Substitutions in a nanobody directed at bacterial thioredoxin

The surface covered by the nanobody lay around the active-site cysteines of a bacterial thioredoxin. It comprised a tryptophan-bearing loop, the start of the following helix, two neighbouring loops and the edge of another helix. All structures and binding effects described here were computed rather than measured.

The target sequence was: MSLSVSEQRFKEEVLQSKIPVLVNFWAPWCGVCHLIHPQLTQFRREYGDRIKIIDVNADESLRLASTYRLATLPTLLLFDGDRIVERIEGFQGRDSLRSQLLQMVEQYAGDRSLALPS

The starting nanobody was: QVQLVESGGGLVQAGGSLRLSCAASGRSLENLQMGWFRRAPGKEREFVATILWSSGDTFYTDSVKGRFTISRDHAKNTVSLQMNSLRPEDTAVYYCAAIDVLNGAVVNIEGYYWGQGTRVTVSA

Residues were numbered sequentially along each chain, without an antibody scheme. Every substitution was made in the binder, and each candidate was built on and compared with the baseline, the best design up to that point.

The first candidate, p.Phe59Ser in CDR2, was predicted to bind more loosely than the baseline. Binder Phe59 had rested against Gly31, His34 and Leu35 of the target helix, whereas the serine variant could not be placed reliably. A small polar side chain probably could not cover this patch.

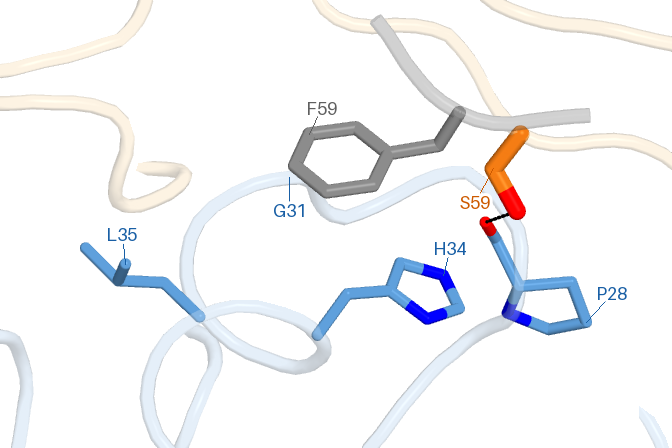
The p.Phe59Ser site, with the old side chain gray, the new one orange, and target Pro28, Gly31, His34 and Leu35 blue. The close-ups each come from a single predicted structure, whose polar contacts are dashed; the description keeps to bonds found in a majority of the models.

The predicted effect of p.Val106Phe in CDR3 was to strengthen binding, and it became the baseline. Valine had contacted target Trp29, Cys30 and Leu73, sharing a backbone hydrogen bond with the last; phenylalanine lay against Thr72 instead. The binder shifted and lost other CDR3 contacts, but its Leu52 and Asp57 reached target Leu35, which may have compensated.

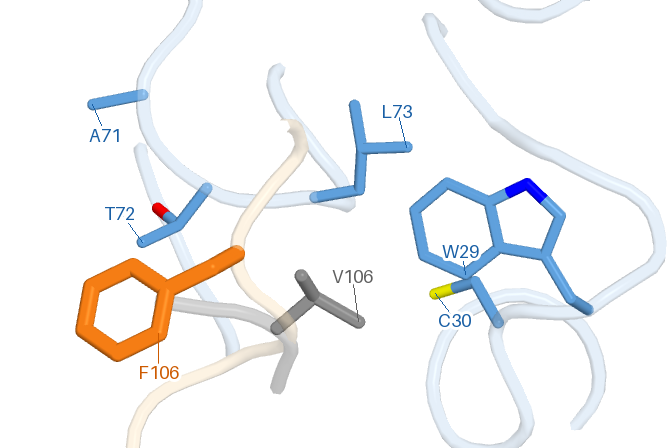
The p.Val106Phe site with target Trp29, Cys30, Thr72 and Leu73.

With p.Ala105Asn/p.Phe106Val/p.Tyr112Ile in CDR3, the modelled interface was likely worse than the baseline's. Alanine had met target Cys30 and hydrogen-bonded to the Leu73 backbone, and tyrosine had lain against Trp29. Neither replacement kept a stable contact, although the restored valine touched target Leu73. No single substitution could be blamed.

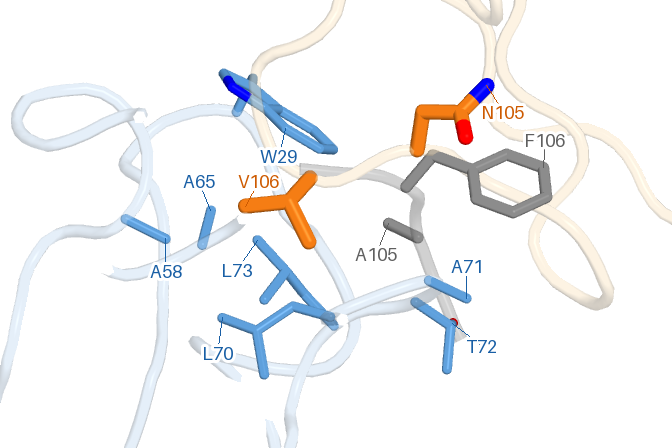
The p.Ala105Asn/p.Phe106Val sites near target Trp29, Thr72 and Leu73, with the old binder superimposed on the new pose.

The predicted affinity of p.Leu102Asp, also in CDR3, probably sank below the baseline. Both leucine and aspartate only grazed target Phe91, so the contacts did not explain the decline.

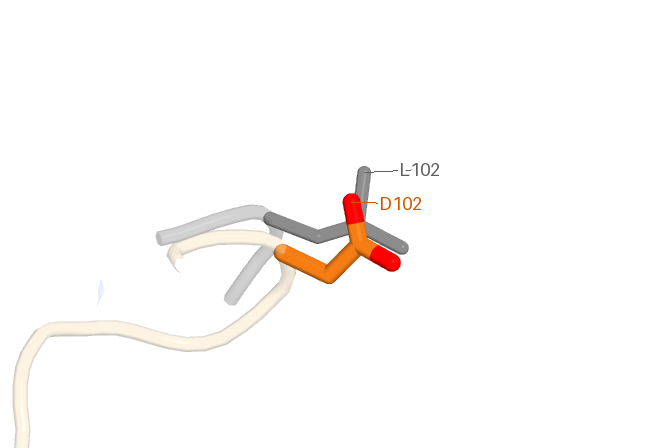
The p.Leu102Asp site, with no target residue close enough to draw.

The p.Ala105Ser candidate was expected to bind far more loosely than the baseline. Alanine had fitted against target Cys30 while bonding to the Leu73 backbone; with serine, no dependable arrangement emerged. The added hydroxyl may have been costly to bury in a close, nonpolar setting.

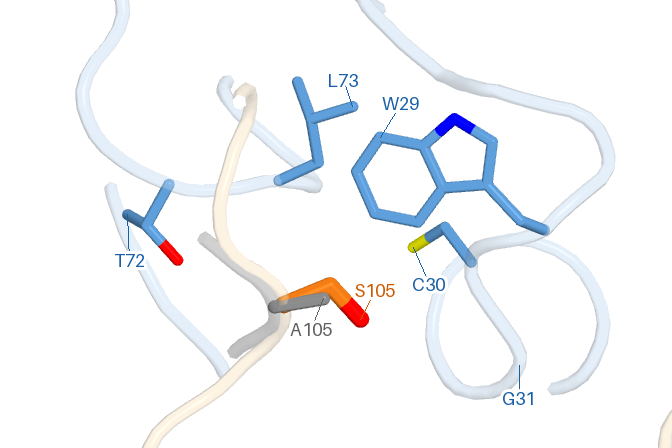
The p.Ala105Ser site with target Trp29, Cys30 and Leu73.

In CDR2, p.Leu52His was computed to weaken binding greatly. Leucine had covered target Gly31 and Leu35, and the histidine variant had no well-defined position on the target. A rigid, more polar ring presumably suited this hydrophobic helical surface poorly.

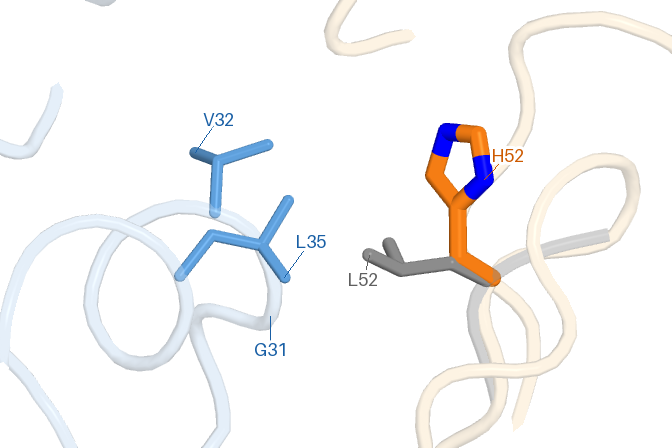
The p.Leu52His variant superimposed on the earlier pose, beside target Gly31, Val32 and Leu35.

For p.Phe106Val/p.Glu110Arg/p.Tyr112Phe in CDR3, the modelled interface was likely better than the baseline's, and all three substitutions were carried forward. Valine contacted target Trp29 and regained its backbone bond to Leu73. Arginine hydrogen-bonded to the backbone of target Leu70, whereas glutamate had lacked a steady partner, and phenylalanine kept tyrosine's contact with Trp29. Binder Ile109 recovered its backbone bond to target Ala71, while binder Leu52 and Asp57 left target Leu35. Arginine can donate hydrogen bonds to a carbonyl, which plausibly helped, but its contribution was not isolated.

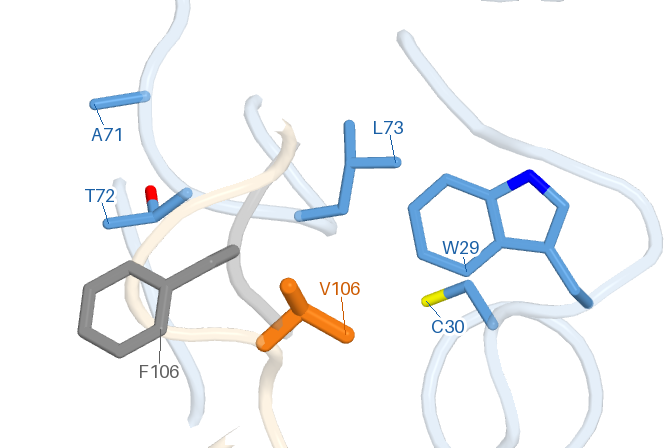
The p.Phe106Val site with target Trp29, Ala71, Thr72 and Leu73.

The predicted affinity of p.Ile99Gln/p.Gly104Thr/p.Ala105Val fell far below the new baseline. Isoleucine had pressed against target Trp29, which glutamine scarcely reached, and binder residue 105 moved from target Gly90 to Thr72. The pose changed and the backbone bonds to target Ala71 and Leu73 disappeared, perhaps because two adjacent branched residues distorted CDR3.

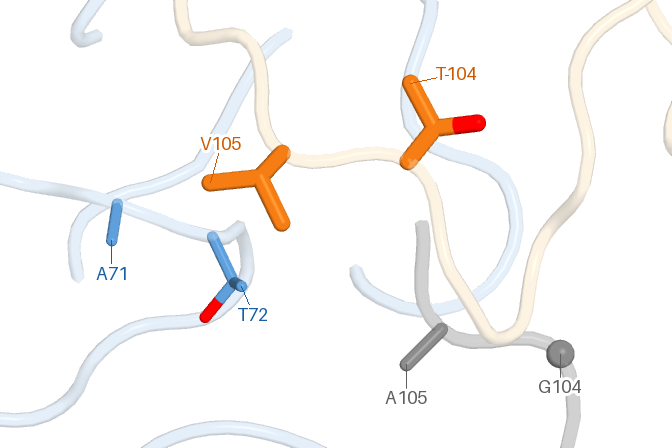
The p.Gly104Thr/p.Ala105Val sites near target Ala71 and Thr72, with the old binder superimposed on the new pose.

Alone, p.Ala105Leu gave a binder predicted to be looser than the baseline. Leucine retained alanine's contact with target Gly90 and added Thr72 and Glu89, so lost contacts could not account for the result. Together with the serine variant, this suggested a preference for a side chain both small and nonpolar.

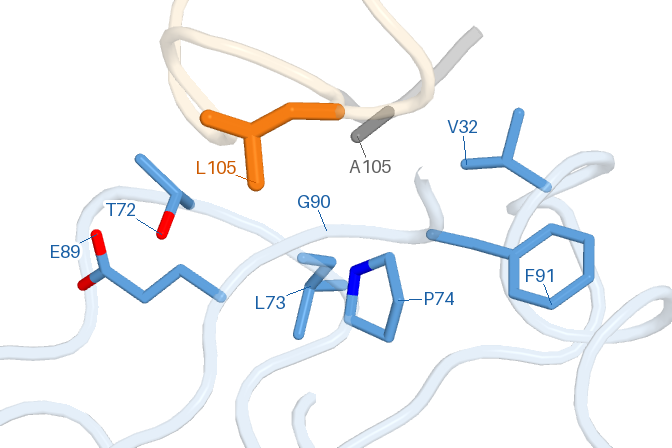
The p.Ala105Leu site with target Thr72, Glu89 and Gly90.

The computed effect of p.Phe59Tyr/p.Val106Gly/p.Phe112Met was to weaken binding greatly. Tyrosine kept target Gly31 and His34 but lost Leu35, glycine gave up valine's Trp29 contact and Leu73 bond, and methionine only brushed Trp29. New contacts from binder Ala105 and Val107 apparently failed to offset the thinner hydrophobic packing.

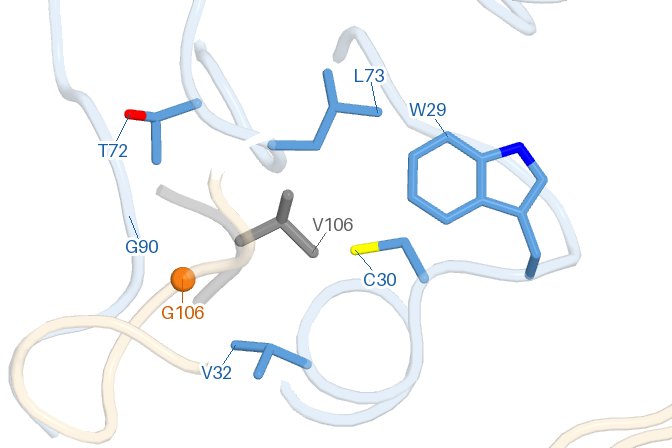
The p.Val106Gly site with target Trp29, Val32, Thr72, Leu73 and Gly90.

With p.Phe112Pro, the modelled interface was likely far worse than the baseline's. Proline still touched target Trp29, but binder Ile109 lost that residue and binder Phe59 lost target His34. Proline lacks an aromatic face and constrains the backbone, either of which could have disturbed the surrounding fit.

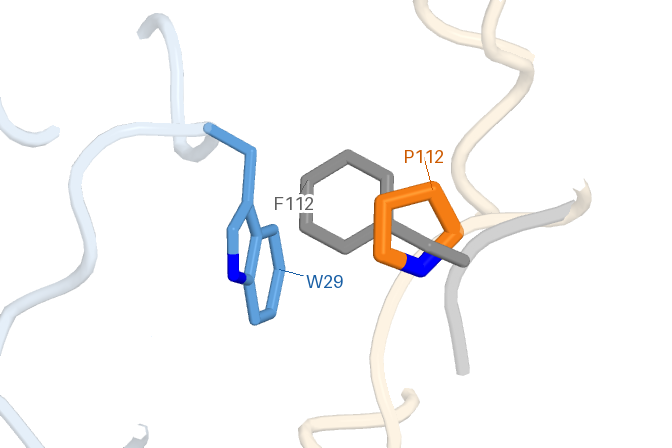
The p.Phe112Pro site beside target Trp29, with the old binder superimposed on the new pose.

The expected affinity of p.Asn103Gln/p.Ala105Asp/p.Arg110Asn dropped far below the baseline. Binder Asn103 and Arg110 had hydrogen-bonded to the target backbone at Phe91 and Leu70, respectively, and neither replacement held a contact. Aspartate met target Phe91 in a shifted pose, with binder Val106 and Ile109 withdrawn from target Trp29. Altered side-chain reach and the new negative charge may both have contributed.

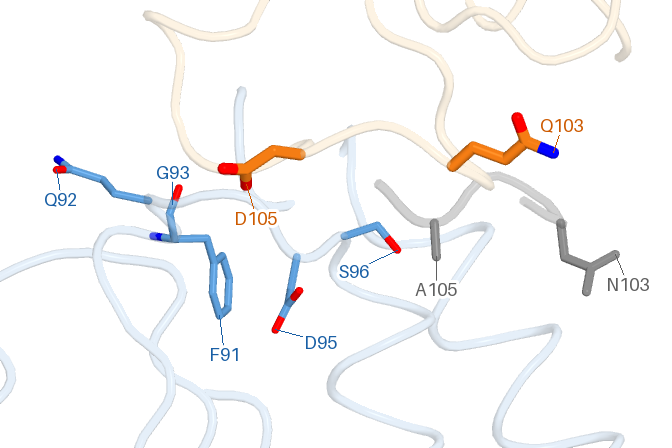
The p.Asn103Gln/p.Ala105Asp sites near target Phe91 and Gln92, with the old binder superimposed on the new pose.

The p.Asn103Phe/p.Val107Phe/p.Arg110Leu candidate was predicted to be a far looser binder than the baseline. It yielded no trustworthy pose. Two hydrogen-bonding side chains had become nonpolar, and a bulky ring replaced a valine that had only skimmed target Ala71 and Thr72, so lost bonds and crowding were both plausible causes.

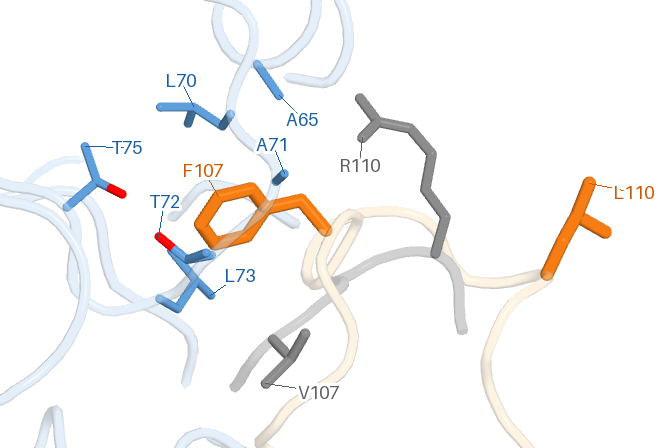
The p.Val107Phe/p.Arg110Leu sites superimposed on the earlier pose, near target Leu70, Ala71 and Thr72.

In the calculations, p.Ile99Arg/p.Asn103Leu/p.Val107Tyr weakened binding severely. The complex could not be modelled with confidence. Arginine introduced charge where isoleucine had met target Trp29, leucine could not reproduce asparagine's bond to target Phe91, and tyrosine enlarged a marginal contact position; any of these might have been responsible.

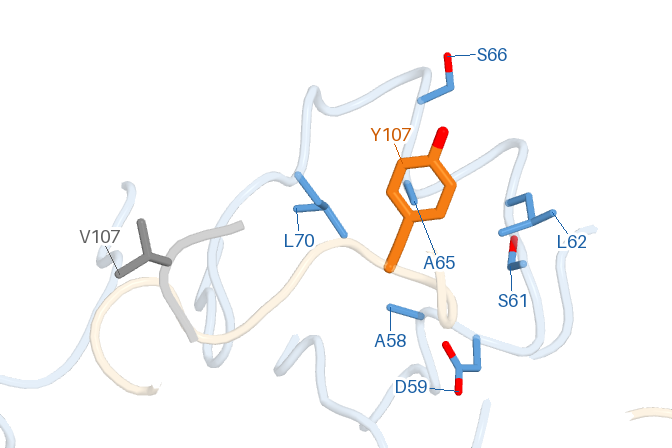
The p.Val107Tyr site superimposed on the earlier pose, near target Leu62, Ala65 and Leu70.

The predicted affinity of p.Glu30Ser/p.Ala105Leu/p.Val107Pro sank far below the baseline. Binder residue 30, in CDR1, had no stable contact in either form. As the binder shifted, residue 105 left target Gly90, proline reached target Leu62, and the backbone bonds to target Ala71 and Leu73 were lost, suggesting that CDR3 no longer aligned with that loop.

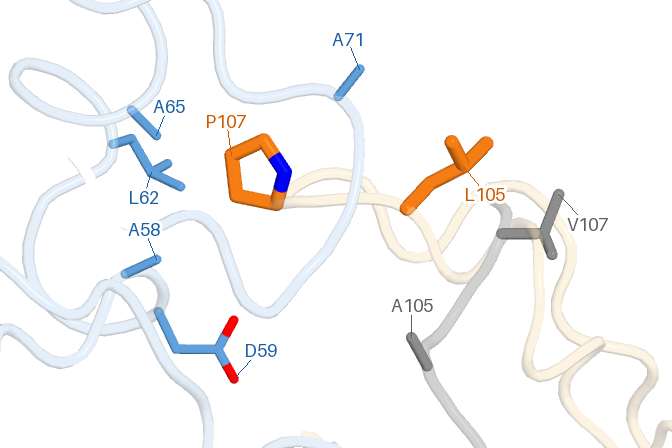
The p.Ala105Leu/p.Val107Pro sites near target Leu62 and Ala71, with the old binder superimposed on the new pose.

The best design overall was therefore the seventh candidate, which differed from the start only by p.Glu110Arg/p.Tyr112Phe, since binder position 106 had returned to valine. It was predicted to bind far better than the starting nanobody, with moderate confidence in its modelled interface.

Its sequence was: QVQLVESGGGLVQAGGSLRLSCAASGRSLENLQMGWFRRAPGKEREFVATILWSSGDTFYTDSVKGRFTISRDHAKNTVSLQMNSLRPEDTAVYYCAAIDVLNGAVVNIRGFYWGQGTRVTVSA

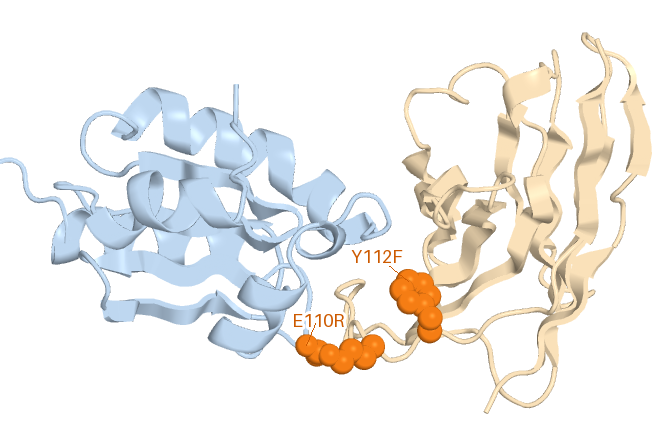
The final complex, with the target pale blue, the binder pale orange, and side chains differing from the start as orange spheres.

Taken together, the predictions favored a hydrophobic enclosure for target Trp29, formed by binder Phe37, Phe47, Ile99, Val106, Ile109 and an aromatic residue at 112, with binder Phe59 covering the adjacent helix. Phenylalanine also served at binder position 106, in a different pose. The favored hydrogen bonds all went to the target's backbone: from the binder's main chain at 106 and 109 to Leu73 and Ala71, and from binder Gln33, Asn103 and Arg110. Binder positions 33, 37, 47 and 109 were never varied, so their roles rested on modelled contacts alone. The predictions also favored keeping alanine at binder position 105 and leucine at 52 and 102. They disfavored polar replacements at hydrophobic contacts, proline at 112, and combinations that removed the hydrogen-bond donors at 103 and 110 or placed a ring at 107.